The target is a PIN domain nuclease from Spirosomataceae, a component of a toxin-antitoxin system. Its site is a patch where helices, strands and their connecting loops come together, and the binder is a nanobody of 118 residues.

Target sequence: MKVLLDTHSLIWFLEDSPRLSPKAKSLMEDLSNDVYIHAISWFEMSIKAKIGKLSLADPIDIAFTQASKNGILTIDINAPQLKAYQSLPFIQEHRDPFDRLIIATAIQEHLSIVSNDPKFALYPAAQVLW

Starting nanobody: QVQLQESGGGLVQPGGSLRLSCIASGRTDSLVKMGWFRQVPGKERTFVSGILLALGRPYYVNSVKGRFTISRDRAKNTVYLQMNSLKPEDTAVYYCAAKVENSPDDYWGQGTQVTVSS

Computed backbone of the complex, before any changes:
Amino acid sequence: MKVLLDTHSLIWFLEDSPRLSPKAKSLMEDLSNDVYIHAISWFEMSIKAKIGKLSLADPIDIAFTQASKNGILTIDINAPQLKAYQSLPFIQEHRDPFDRLIIATAIQEHLSIVSNDPKFALYPAAQVLW
Amino acid sequence: QVQLQESGGGLVQPGGSLRLSCIASGRTDSLVKMGWFRQVPGKERTFVSGILLALGRPYYVNSVKGRFTISRDRAKNTVYLQMNSLKPEDTAVYYCAAKVENSPDDYWGQGTQVTVSS
């Protein structure tokens, strides 16, 4: 299975947090799965840590290296993802551009999203697991 | 780029124990995860246990929790699977698998037979 993490799922995995559901943890630890994080999620984390909206246990460059050394793959932005983003329906309750790019990427590249955020479920074309 | 060699399979009675070993060679500095899969004839290969090499964090499927223990020796590029309280249902070919940094590719060993029979 190919899975795409949201920002919190990544952080909770690296911290071994109990906030990560048993299912989400097993999806990320089972070697039969490929585990991805979007490059835009790294950018979002850097912003939120700078402005005090997110507390990281390690500096962002260390967290990036730790994710890589634990088998998490980074997906870069590409043109098909951006086209898919423009095709997403406008949903009044969900306007976050970072989350919308994650959704567009998951749909375009056929990935299942690992998240407990109920706003991802507003997009019926995306598969969300928790 | 990475080669995996399993050993330690064999025939054992129910309730018995075996210890599997998997030695990695080649470009081992890029290894990030190692673990074990098993395959019963006529069925698909299924995940059994894995370990994050950097953190040493083990993971087990429910059917083997409490009976199997995975460990690593980073200096020897080796992982071990200690299998205790073996059941006939554990009979399978056991494959070592690895993932490397920044690649979706999987690496596999040749397999070692484990048979649990009276």

On the target, the site takes in Phe13 to Asp16, much of Ser26 to Tyr36, and Ser68 to Leu73. Numbering is sequential along each chain and follows no antibody scheme. All structures and outcomes here are computed predictions, and real binding may differ. Each trial alters the parent, meaning the best design so far.

We begin in CDR2 with L52F, at a leucine that rests against the target's Phe13. Given this substitution, the nanobody is predicted to bind worse. The ring keeps Phe13 and also reaches the target's Glu29 and Asn70, while the binder's Tyr59 loses touch with target Asp30. The extra contacts may reflect crowding more than a closer fit.

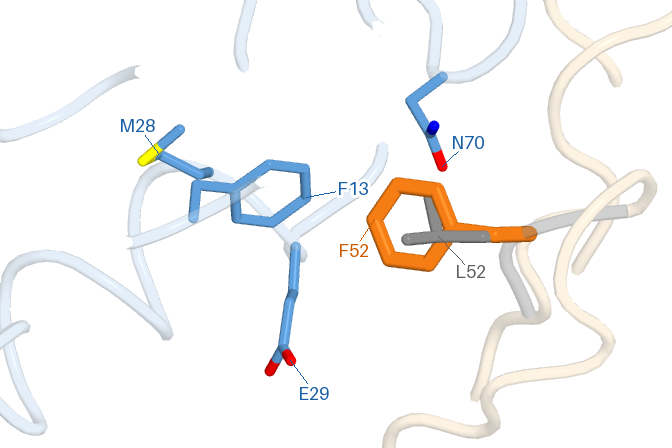
L52F beside target Phe13, Met28, Glu29 and Asn70, with the old side chain gray, the new one orange and target residues blue. Dashes in these pictures mark polar contacts in a single prediction; the discussion ignores those that don't recur across predictions.

L52I replaces the same leucine, the one against target Phe13, with its isomer. Put simply, the binder is predicted to stick less tightly. Isoleucine still meets Phe13 and adds target Asn70. Since the volume is unchanged, I suspect shape: a branch next to the backbone may sit less comfortably here.

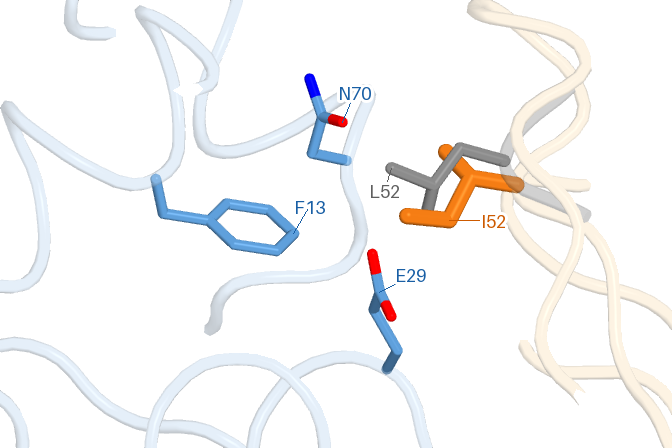
L52I with target Phe13, Glu29 and Asn70.

S103F changes a CDR3 serine that only grazes the target's Leu73. The prediction is a probable impairment. Phenylalanine makes no more of Leu73 than serine does, and the salt bridge between binder Arg57 and target Asp16 disappears. The large hydrophobic group apparently finds little to bury itself against, though the local contacts do not explain that loss in another loop.

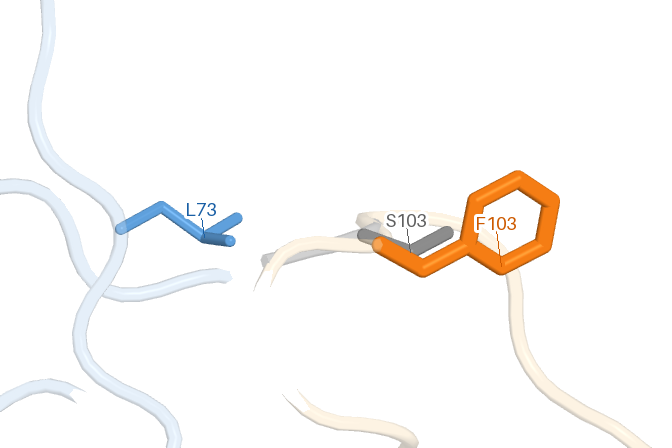
S103F with target Leu73.

R57K alters a CDR2 arginine that hydrogen-bonds to the backbone of target Phe13 and lies against target Asp16, forming a salt bridge with it. With lysine here, the nanobody is expected to bind far worse. Lysine pairs with the target's Asp16 and Glu29, but loses the backbone bond and comes near the like charge of target Lys25. The binder's Leu52 and Leu55 also lose their contacts. Positive charge alone seems insufficient without the flat, hydrogen-bonding guanidinium group.

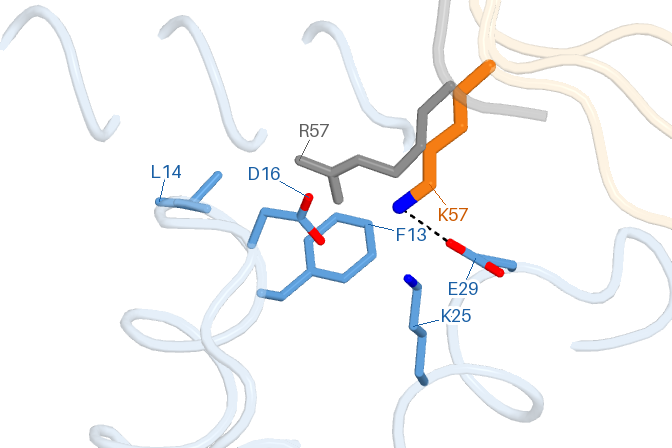
R57K among target Phe13, Leu14, Asp16, Lys25 and Glu29.

N102H replaces a CDR3 asparagine that hydrogen-bonds to the target's Ser68. The binder is expected to stick about as before, and the parent is retained. Histidine only brushes target Ser68 and Leu73, so the original bond is probably worth little, as is common where water can supply an alternative partner.

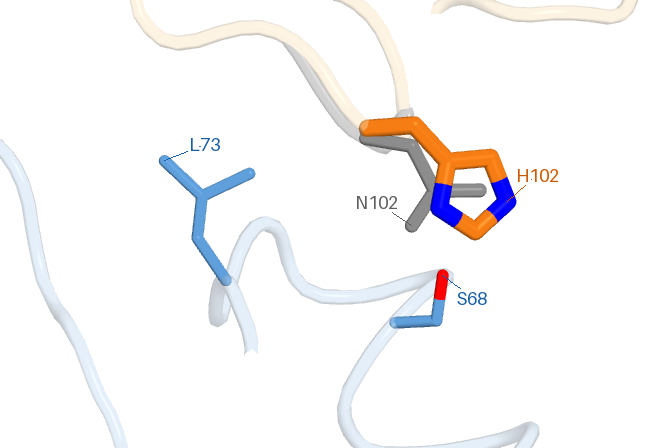
N102H with target Ser68 and Leu73.

L52W puts tryptophan in place of the CDR2 leucine that touches target Phe13. The computed result is a large impairment. The nanobody can no longer be placed reliably, so there are no new contacts to interpret. Taken with phenylalanine and isoleucine, this suggests a space that suits leucine in both size and shape.

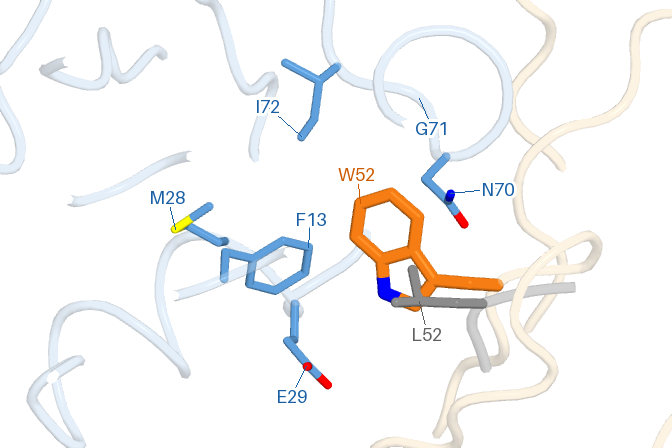
L52W with target Phe13, Met28, Glu29, Asn70, Gly71 and Ile72.

Y59W enlarges a CDR2 tyrosine lying across the target's Ser26, Glu29 and Asp30. If the binder carries this change, it is predicted to bind worse. Tryptophan keeps Ser26 and Glu29 but gives up Asp30. The larger ring gains no new partner and may match this polar surface less well.

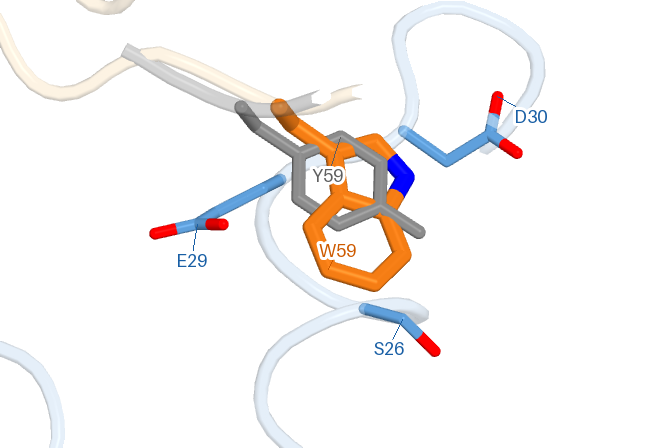
Y59W with target Ser26, Glu29 and Asp30.

K99L removes a CDR3 lysine that leans on target Leu31, hydrogen-bonds to its backbone and forms a salt bridge with target Asp34. The binder is predicted to stick about as tightly as before, and the parent stays. The pose shifts, with the new leucine against target Leu73. Binder Lys33 trades its original contacts for backbone bonds to target Leu31 and Asn33, binder Phe47 gains target Ser32, and binder Val32 loses target Lys69. The gains plausibly offset the losses.

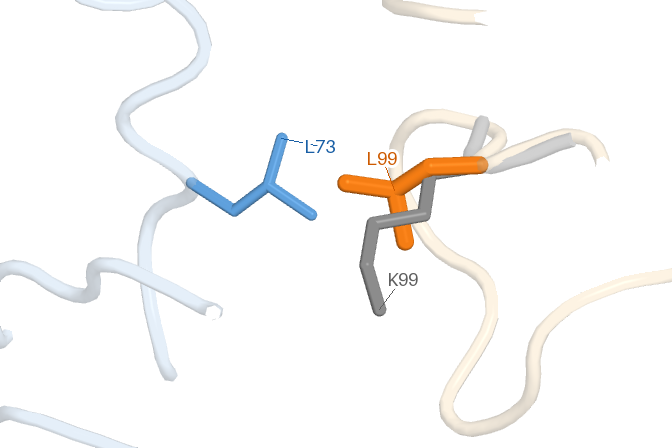
K99L with target Leu73, the old binder superimposed on the new pose.

K33L changes a CDR1 lysine that donates a hydrogen bond to the backbone of target Met28 and runs alongside target Leu31. Severe impairment is the expected outcome. No dependable pose emerges. Leucine can mimic lysine's hydrocarbon stem but not its charged tip, so I infer that the polar end matters.

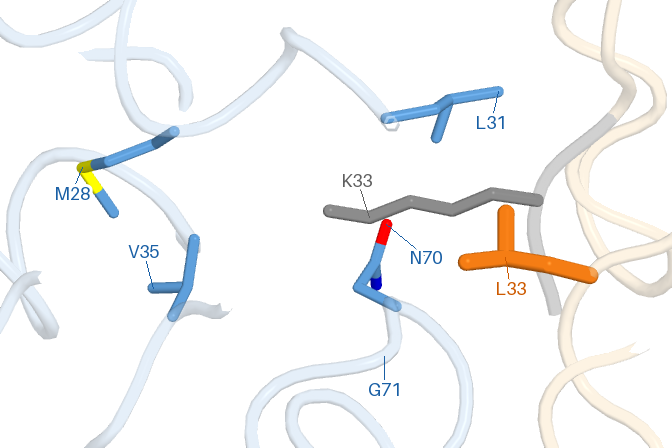
K33L with target Met28, Leu31, Val35, Asn70 and Gly71.

R57V shortens the CDR2 arginine that engages the target's Phe13 backbone and Asp16. So changed, the nanobody is predicted to bind far worse. Its position on the target becomes uncertain. Valine lacks the reach, charge and side-chain donors of arginine, which fits the reading that the guanidinium group anchors this loop.

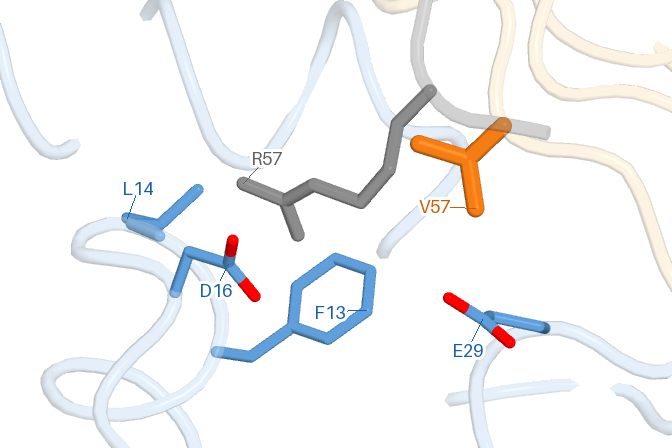
R57V with target Phe13, Leu14, Asp16 and Glu29.

G50F adds a ring to a CDR2 glycine that scarcely meets the target's Leu31. Simply put, the modelled binder holds less tightly. Phenylalanine does settle against Leu31, but the nanobody adopts a different pose. The absence of a side chain may be what permits the parent's approach.

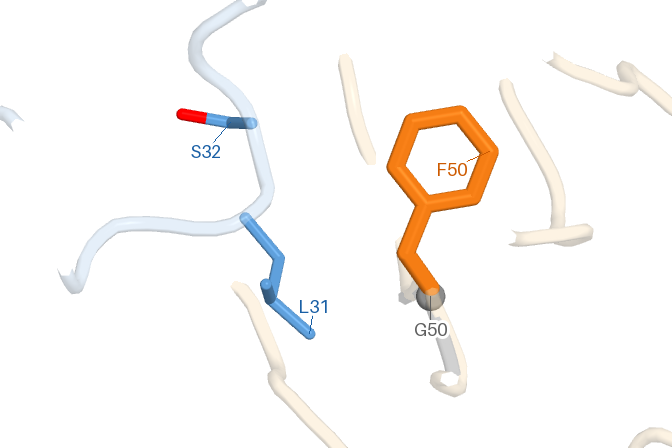
G50F with target Leu31 and Ser32, the old binder superimposed on the new pose.

V32L lengthens a CDR1 valine seated against the target's Lys69 and Gly71. Here the forecast is a large impairment. No trustworthy arrangement of the complex is found. Contact with a glycine means lying close to the main chain, so there may be no room for even one more carbon.

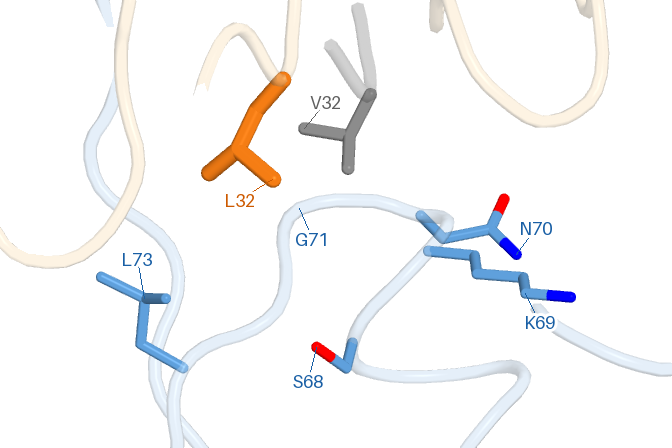
V32L with target Ser68, Lys69, Asn70, Gly71 and Leu73.

L55T exchanges the CDR2 leucine that covers target Asn70 for a smaller, polar residue. With it, binding is expected to be far weaker. Threonine hardly reaches Asn70, and binder Leu52 comes off target Phe13. Binder Arg57 loses its backbone bond to Phe13 and its packing against target Asp16, and now touches target Lys25. Leu55 seems to help seat the whole loop.

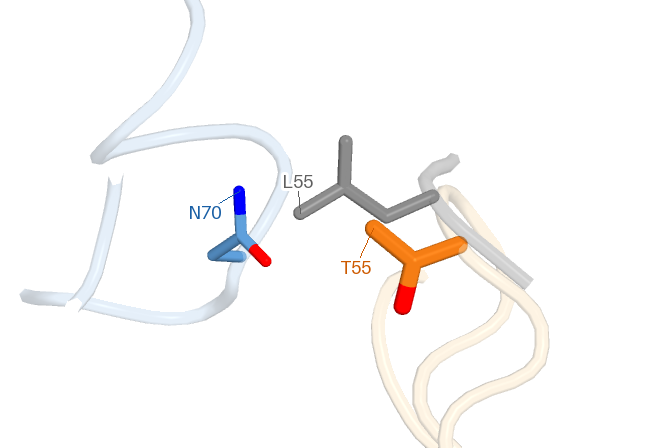
L55T with target Asn70.

L55F gives that same leucine on target Asn70 a larger, aromatic replacement. This binder is predicted to stick much less tightly. The pose is too uncertain to read. With threonine also faring badly, the position appears to need a hydrophobic side chain of about leucine's dimensions.

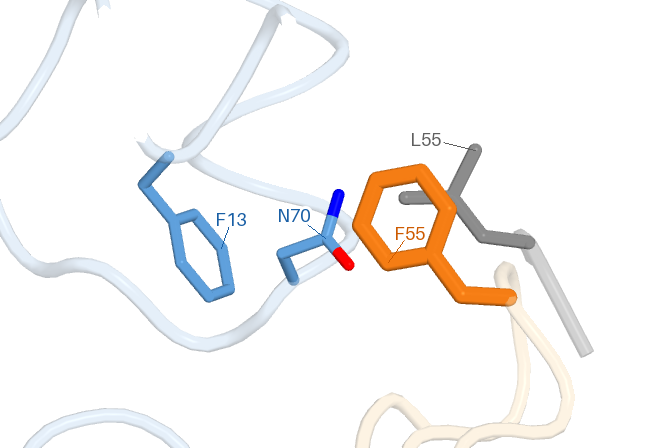
L55F with target Phe13 and Asn70.

D106L replaces a CDR3 aspartate that sits near another negative charge, the target's Asp34. The predicted result is an improvement, and this design becomes the parent. Leucine nestles against target Leu31, binder Lys99 gains a hydrogen bond to the backbone of target Asn33, and binder Pro104 closes onto Asp34. Relief of repulsion and new hydrophobic contact probably both help, although this trial cannot separate them.

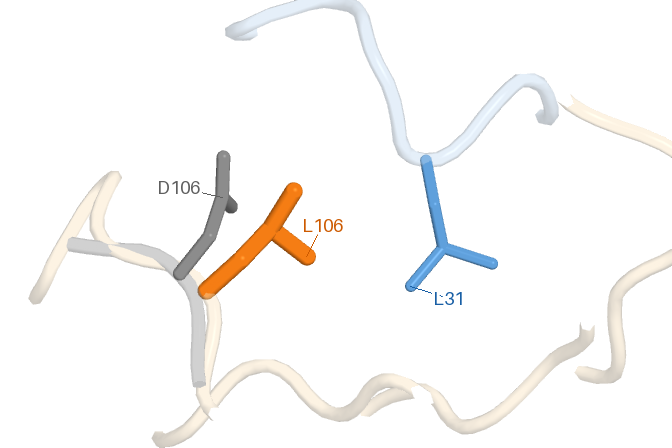
D106L with target Leu31.

K33R, made with D106L in place, changes the CDR1 lysine that bonds to the target's Met28 backbone and flanks its Leu31. Given arginine, the nanobody is predicted to bind better, and the substitution is carried forward. Arginine keeps those contacts and adds a hydrogen bond to the backbone of target Asn70, while binder Ala54 meets target Lys69. Its broad guanidinium group seems able to bridge separate stretches of the target chain.

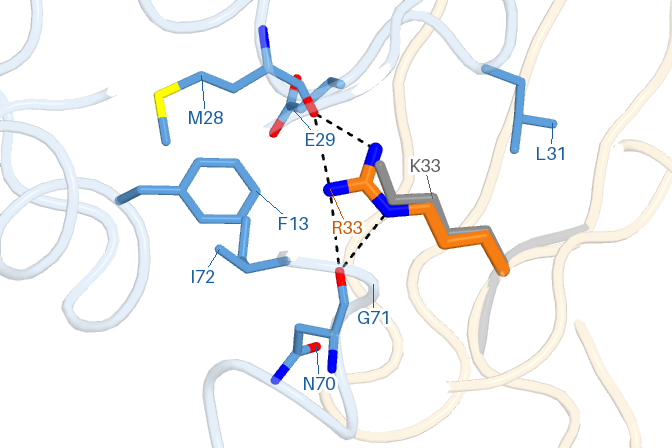
K33R among target Phe13, Met28, Glu29, Leu31, Asn70, Gly71 and Ile72.

R33Y replaces that arginine, which lies along target Leu31 and links the target's Met28 and Asn70 backbones. The binder is expected to stick far less tightly, so arginine stays. Tyrosine touches target Glu29 and Leu31 and bonds to the Glu29 backbone instead. Binder Leu52 gains Asn70, but binder Ala54 and Glu101 both lose their packing against target Lys69. A neutral hydroxyl apparently cannot stand in for a charged donor on a flexible stem.

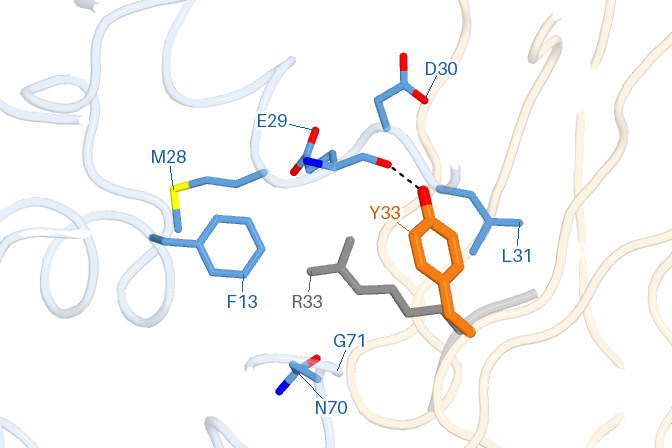
R33Y among target Phe13, Met28, Glu29, Asp30, Leu31, Asn70 and Gly71.

The best design overall is K33R + D106L. It is predicted to bind far better than the starting nanobody, and its interface is modelled with confidence.

Final sequence: QVQLQESGGGLVQPGGSLRLSCIASGRTDSLVRMGWFRQVPGKERTFVSGILLALGRPYYVNSVKGRFTISRDRAKNTVYLQMNSLKPEDTAVYYCAAKVENSPDLYWGQGTQVTVSS

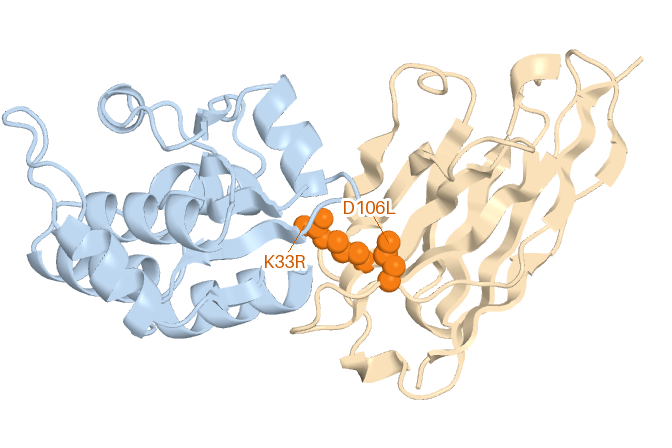
The whole final complex, with the target pale blue, the binder pale orange and the side chains changed by K33R + D106L as orange spheres.

What the predictions favor is a binder that hydrogen-bonds to the target's backbone and surrounds its Leu31 with nonpolar surface. Arginine is preferred at binder position 33, where it spans target Met28 and Asn70, and at 57, where it reaches the backbone of target Phe13 and Leu14 and pairs with Asp16. Around target Leu31 sit the binder's framework Phe37 and Phe47, which are untested, and Leu106, which is favored over an acidic residue so close to target Asp34.

Elsewhere the predictions favor keeping the binder's existing shapes: a compact valine at 32, leucines at 52 and 55, tyrosine at 59 and glycine at 50. Binder positions 99 and 102 look more tolerant, each on the evidence of a single substitution. The changes to avoid are added bulk at 32, 50, 52, 55, 59 or 103, a side chain branched next to the backbone at 52 or 55, a neutral residue at 33, and the loss of arginine at 57, even to lysine.